# Helical minibinder edits against a Halapricum desulfuricans transcriptional regulator

The surface covered by the binder is largely helical, with nonpolar and aromatic side chains bordered by a few charged ones. It belongs to an HTH-domain transcriptional regulator from Halapricum desulfuricans, and the sequence used may represent a single domain. All structures and binding effects described here come from computation rather than experiment.

Target sequence: MPQSFQEVAAAEPDPDQALAIVFGLNGSERTAYAALCESDEPMSVQELADELDCALTTAYRIVDTLEAHRLVESKIIRDSTCQRSVYEAADPAVVAERMEAQVDQAYTDCRNAVETFATDPVADCGLFESGDRK

Starting binder, 87 residues: SRRRRRYAEQARLNVLRVVAGQIVEYLYGQIRDEVEDPEDARELRRIHRKYVERISRAKNAEELMRLFKEYLRAMKRFLRRIRRKQQ

Folding the sequences together gives this model.
């Protein structure tokens, strides 16, 4: 989470900060997501646990959280004798689109509040007028 | 699912907090530039800090939007008073 609104407003967030802001991911979850994004192949939970140097149960919880945010997807790899679950990062273009949609919705909500306030007859003043014509 | 809905609601709250905060900082700066009396500037800063803190601690989008609207009303009343006083 950002330290303050003023710090967030003044800085251009890097991709890691954007993930923390939009999805509320902790450090371990962001590290795991980065590992999955950088991997050329989908990873099993065991491979992720090894990469992160963490317990297998921890890796399961992290992957479960990332999947719930739709940041990773599971798939099953099959051969003639066995199946195993692997995980890969969701398409970065789709994730970016979702993040943009959330930002757009937040601006819409705040703009609506400002516009409703600007039309209040008792408190009408020029300071709250939008950049568009009245 | 309920779990994915909860995560989606948290994400919305997080982004809304940032966007509302940006608008709050912008409005504070605009109003501050009109204030001539140092005592009025101190009061404006006190109101601003109160709402920045409350918005940062909002637990959900509904509470955050309520606080944001309260801020807008407080700033509008303050600005009207200042403009009237400084005429």
């Amino acid at each position: 989470m950002p330290q303050s609104f003023q710090e967030v407003a003044a800085a251009e967030p890097d991709p890691d900060q954007a993930l923390a802001i939009v999805f509320g991911l902790n450090g371990s979850e962001r590290t795991a997501y980065a590992a999955l994004c950088e991997s050329d192949e989908p990873m099993s939970v065991q491979e992720l646990a090894d990469e992160l140097d963490c317990a297998l149960t921890t890796a399961y919880r992290i992957v479960d959280t990332l999947e719930a945010h739709r940041l990773v997807e599971s798939k099953i790899i099959r051969d003639s004798t066995c199946q195993r679950s692997v995980y890969e990062a969701a398409d970065p273009a789709v994730v970016a689109e979702r993040m943009e949609a959330q930002v757009d919705q937040a601006y819409t909500d705040c703009r609506n509040a400002v516009e409703t306030f600007a039309t209040d007859p008792v408190a009408d003043c020029g300071l709250f007028e939008s950049g568009d014509r009245k | 699912s309920r779990r994915r809905r909860r995560y989606a609601e948290q994400a919305r709250l997080n982004v809304l907090r940032v966007v509302a905060g940006q608008i709050v900082e912008y409005l504070y700066g605009q109003i501050r530039d009109e204030v001539e009396d140092p005592e009025d500037a101190r009061e404006l800063r006190r109101i601003h800090r109160k709402y920045v803190e409350r918005i940062s601690r909002a637990k959900n989008a509904e509470e955050l939007m309520r606080l944001f609207k309260e801020y807008l009303r407080a700033m509008k009343r303050f600005l009207r008073r200042i403009r009237r006083k400084q005429q």

At the start, the binder's first helix runs from target D64, A68 and H69, past V22 and Q102, to A106, Y107 and C110. Its third helix covers target C110, A113, V114 and F117. Each mutant carries one edit and is compared with the parent, the best design up to that point.

## 1. I31F

With I31F, in the first helix, predicted binding is about the same. Binder I31 has no lasting contact with the target, whereas phenylalanine reaches target C125. The binder repositions, bringing its I23 and Y26 against target L127 and letting Y26 hydrogen-bond to the C125 backbone. These additions yield no net benefit, and the parent is kept.

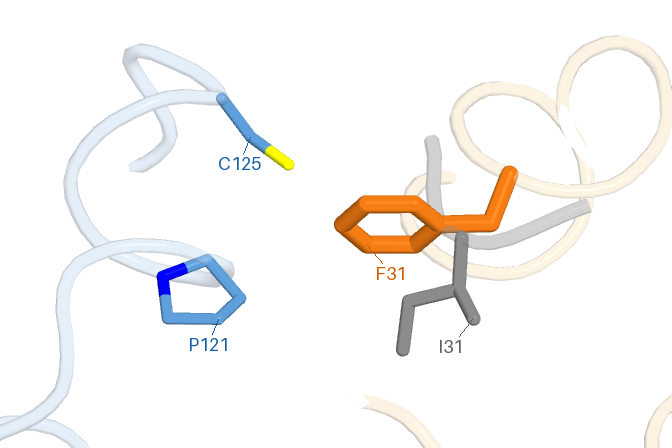
I31F near target P121 and C125, with the old binder laid onto the new pose, the old side chain in gray, the new one in orange and target residues in blue. Each close-up shows one of several predicted models, with close polar atoms joined by dashes; a bond that most other predictions lack is treated as absent in the text.

## 2. Y26E

The Y26E mutant is predicted to bind better and becomes the parent. Neither tyrosine nor glutamate at this first-helix position touches the target consistently, so the contacts do not explain the gain. An extra negative charge might help balance this arginine-rich binder, but that is conjecture.

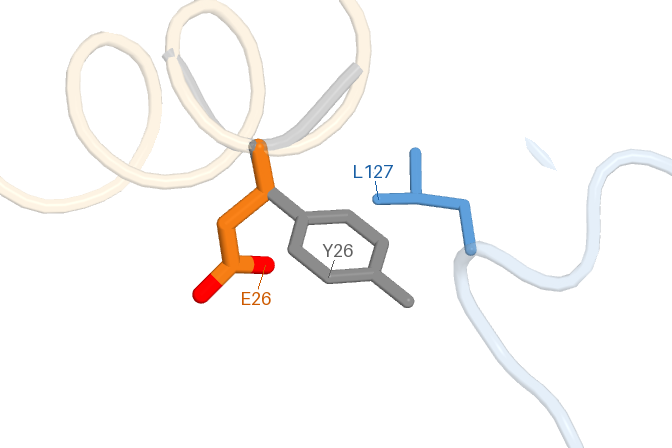
Y26E near target L127, with the old binder overlaid on the new pose.

## 3. I23L

I23L makes little difference to predicted binding and is set aside. Isoleucine at this first-helix position rests against target C110 and L127, while leucine keeps C110 and exchanges L127 for F128. The two side chains are equally large and nonpolar, so one greasy contact probably substitutes for another.

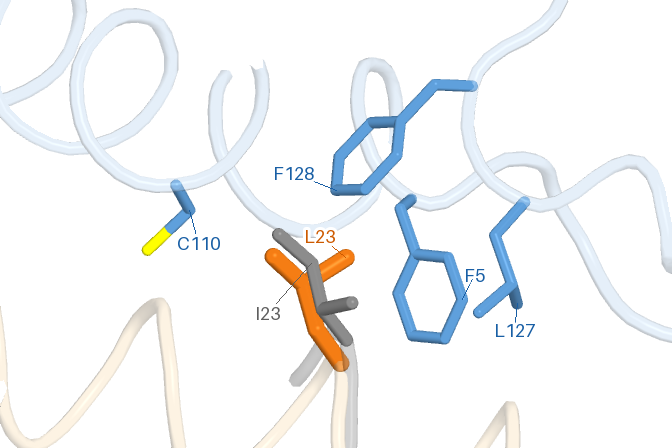
I23L among target F5, C110, L127 and F128.

## 4. R4W

Replacing binder R4 with tryptophan gives a mutant predicted to bind far worse. Near the start of the first helix, arginine lies along target A68 and R70. Tryptophan meets H69 and R70 instead, and binder V18 gains a contact with target I21. A rigid double ring may fit this partly polar edge poorly compared with a flexible, charged chain. The parent retains R4.

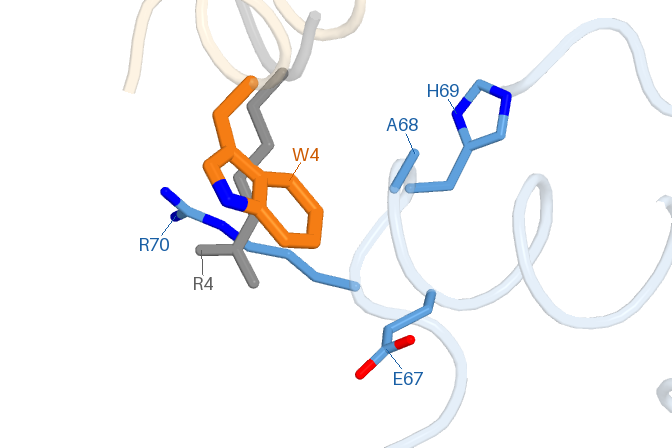
R4W beside target E67, A68, H69 and R70.

## 5. K76Y

Predicted binding holds roughly steady with K76Y, in the third helix. Lysine leans on target F117 and forms a salt bridge with D120. Tyrosine keeps F117 and gives up the bridge for nonpolar contact with V122 and A123. The exchange appears even, and the edit is not adopted.

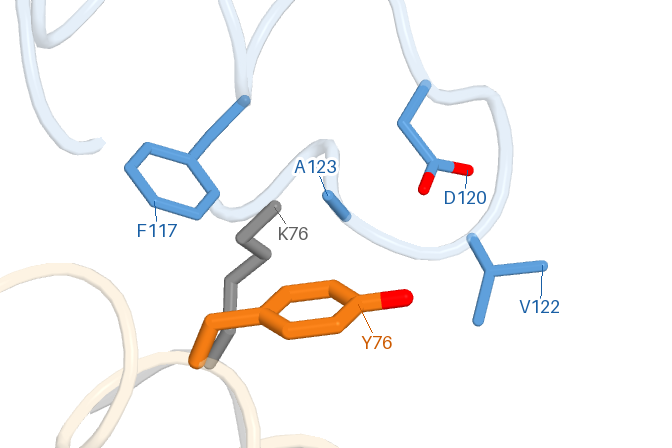
K76Y with target F117, D120, V122 and A123.

## 6. R17W

The R17W mutant is predicted to bind worse and is dropped. In the parent, this first-helix arginine has no persistent partner on the target. Tryptophan presses against target P2, S4, F5 and V8, and the binder settles differently. Accommodating the ring beside the target's N-terminus may cost more than the new contacts return.

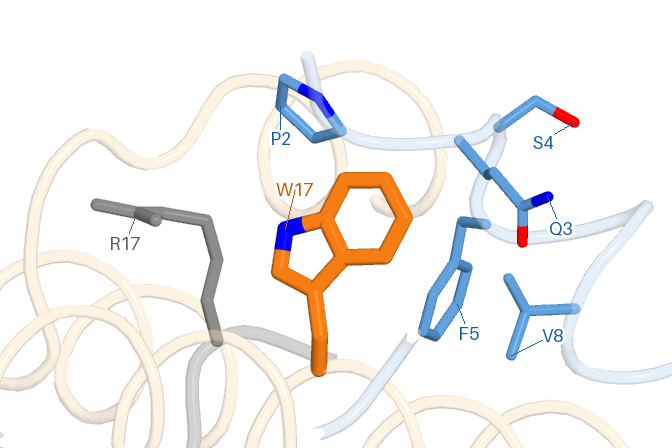
R17W against target P2, S4, F5 and V8.

## 7. I23F

With I23F, the design is predicted to bind better, and this mutant takes over as parent. Isoleucine touches target C110 and L127, whereas phenylalanine sits among F5, Y107, C110, R111 and V114. The binder's placement changes too, adding contacts from its V18 to target I21 and from its L79 to target C125. A broad, flat ring plausibly fills this mostly nonpolar hollow more completely than isoleucine or leucine.

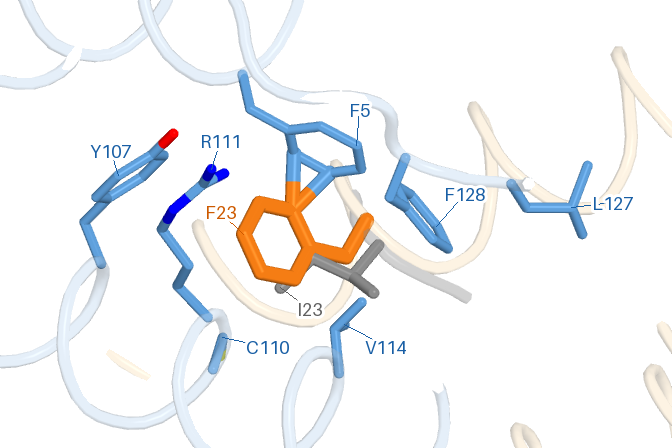
I23F among target F5, Y107, C110, R111 and V114.

## 8. F23Y

Changing binder F23 to tyrosine leaves predicted binding much as it was. The ring still meets target Y107, C110 and V114, exchanging F5 and R111 for F128, while binder L79 loses target C125. This suggests that the shared aromatic ring is what matters and that a hydroxyl is tolerated. Phenylalanine stays in the parent.

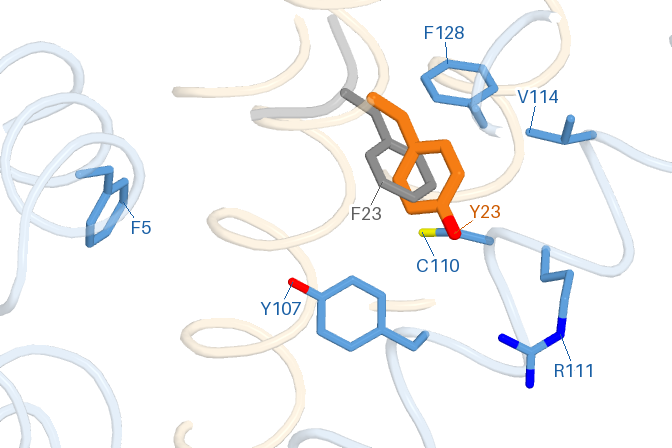
F23Y with target F5, Y107, C110, R111, V114 and F128.

## 9. F23S

F23S yields a binder that is predicted to bind worse. Small, polar serine maintains none of the ring's contacts with target F5, Y107, C110, R111 and V114, presumably leaving the hollow unfilled. Together with the other variants here, this points to a preference for aromatic bulk, and binder F23 is retained.

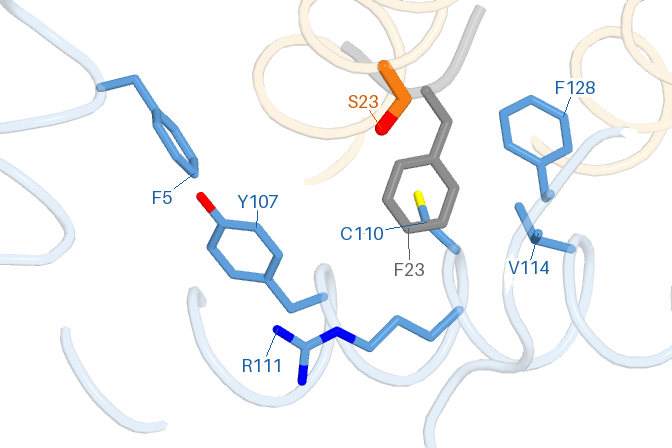
F23S facing target F5, Y107, C110, R111 and V114.

## 10. K76E

The charge reversal K76E has little effect on predicted binding. In this parent, lysine contacts target F117 and A123 and hydrogen-bonds to the F117 backbone. Glutamate only grazes F117 and V122, and binder V18 and L79 lose target I21 and C125, respectively. Since lysine, tyrosine and glutamate fare alike, this position seems to demand no particular charge. The parent is unchanged.

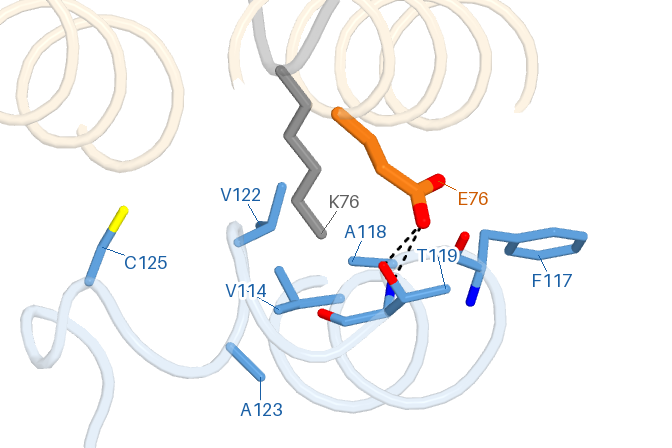
K76E near target F117, V122, A123 and C125.

## 11. I31V

The I31V mutant is predicted to bind about as well as the parent, which is kept. Binder I31 now rests on target L127, and the shorter valine just brushes it. At the other end of the helix, binder R3 gains a hydrogen bond to the target D64 backbone. The L127 contact appears to contribute little.

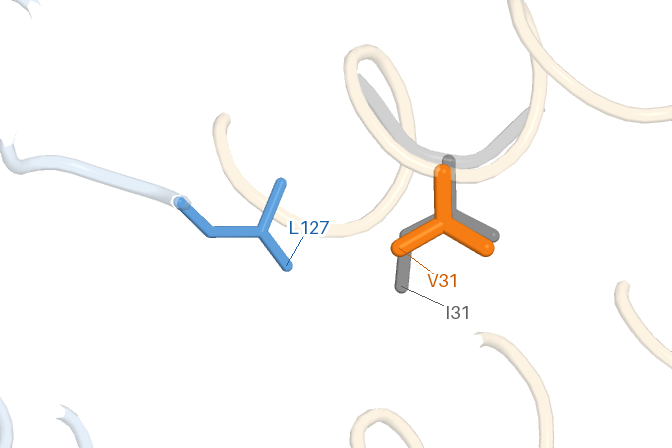
I31V beside target L127.

## 12. A11T

A11T produces a mutant predicted to bind better, and the edit is carried forward. Alanine in this part of the first helix only skims target V22, F23 and Q102, while threonine sits firmly against all three. Its methyl and hydroxyl groups probably suit a small gap with both nonpolar and polar walls. The gain comes despite binder V18 losing target I21 and binder V19 losing target C110.

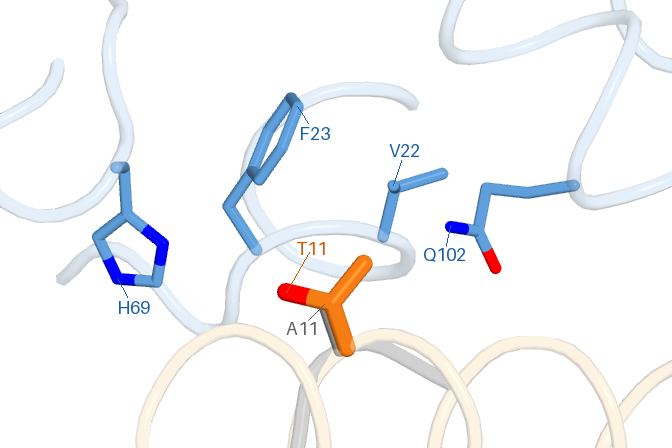
A11T among target V22, F23, H69 and Q102.

## 13. V19F

With V19F, the design is predicted to bind far worse, so the edit is discarded. Valine, in the middle of the first helix, fits against target A106 and Y107. Phenylalanine touches those as well as F5 and V103, while binder V15 gains target A106 and binder Y7 loses target T65. The likely problem is crowding, since a ring where the helices already lie close could disturb the surrounding fit.

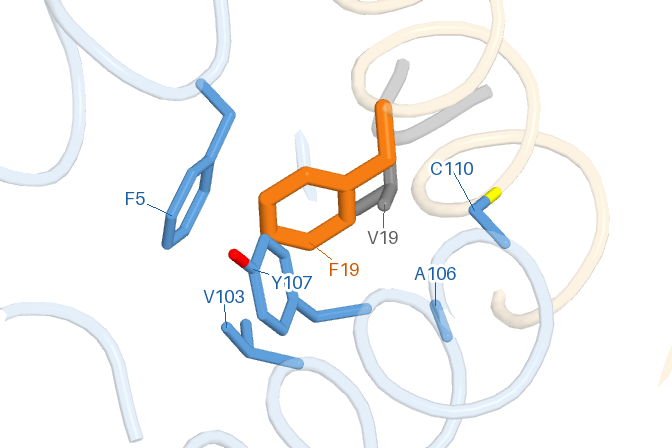
V19F with target F5, V103, A106, Y107 and C110.

## 14. L27A

Trimming binder L27 to alanine leaves predicted binding essentially level. Neither side chain at this first-helix position makes sustained contact with the target, so the edit appears to remove little that the interface uses. The parent keeps its leucine.

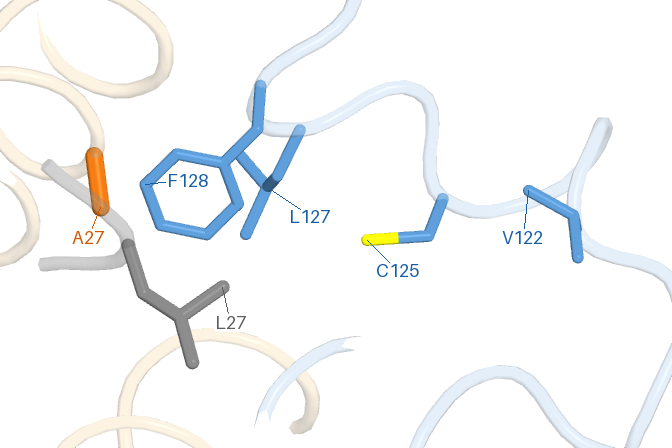
L27A near target V122, C125, L127 and F128.

## 15. Y7A

The Y7A mutant is predicted to bind better and replaces the parent. Tyrosine, early in the first helix, contacts target T65, A68 and H69, and alanine retains the latter two. Binder T11 now hydrogen-bonds to target H69, and binder V19 recovers target C110. Removing the ring may let the helix seat more snugly and the threonine hydroxyl find a partner.

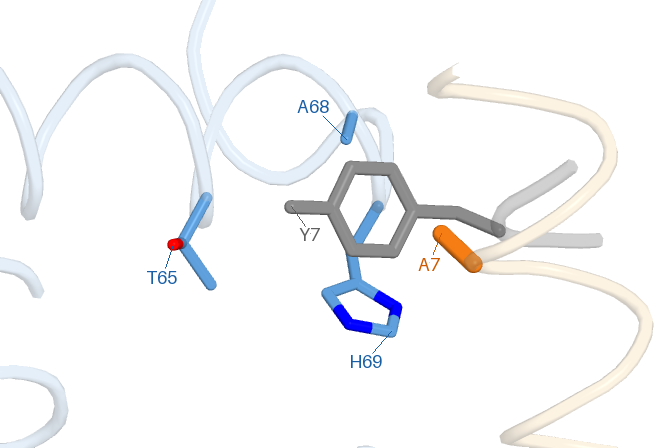
Y7A beside target T65, A68 and H69.

## 16. I31V

Made in the new parent, I31V again has no appreciable effect on predicted binding. This time isoleucine lacks a regular target contact and valine lies against target L127. That contact thus comes and goes without a clear consequence, and the edit is not kept.

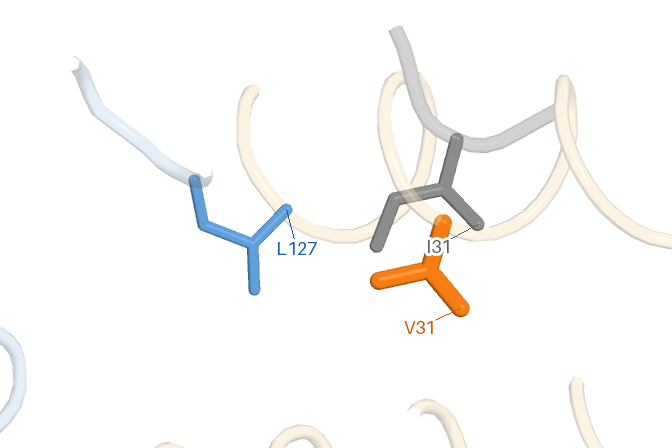
I31V next to target L127.

## The resulting design

The best design combines Y26E, I23F, A11T and Y7A. It is predicted to bind far better than the starting binder, and its interface is modelled with confidence. In that model, binder E26 also touches target F5.

Final sequence: SRRRRRAAEQTRLNVLRVVAGQFVEELYGQIRDEVEDPEDARELRRIHRKYVERISRAKNAEELMRLFKEYLRAMKRFLRRIRRKQQ

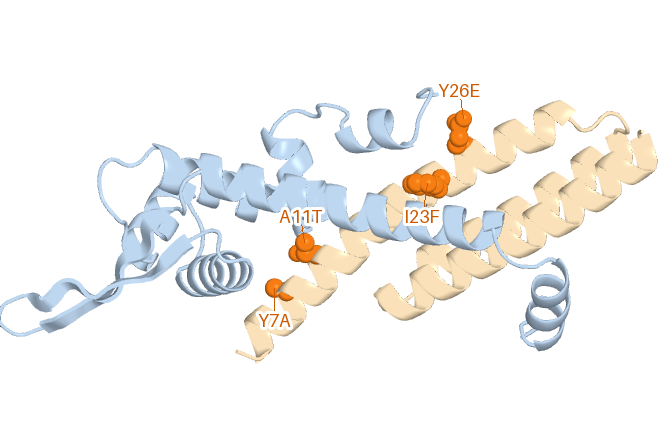
The final complex, with the target in pale blue, the binder in pale orange and side chains that differ from the start as orange spheres.

## What the target asks of a binder

The predictions favor a first helix whose side chains are sized to the surface beneath them. Binder position 7 does well with alanine against target A68 and H69. Position 11 suits threonine, which meets target V22, F23 and Q102 and can hydrogen-bond to H69. Position 19 favors compact valine against target A106, Y107 and C110, while position 23 favors phenylalanine or tyrosine in the hollow beside Y107, C110 and V114. Arginine at 4 and glutamate at 26 are also preferred over the aromatic alternatives, although the reason at 26 is unclear.

Other parts of the modelled interface were never edited, so their preferences are untested. Binder R3 and R12 form salt bridges with target D64 and D109, and binder V15 and L16 add nonpolar contact. On the third helix, M65, F68, K69, L72 and R73 cover the target's surface from C110 to F117. Binder positions 27, 31 and 76 tolerate the substitutions tried.

The predictions argue against tryptophan at binder positions 4 and 17, phenylalanine at 19 and serine at 23. Added bulk appears to help where the target has room for it, and extra contacts alone do not ensure better predicted binding.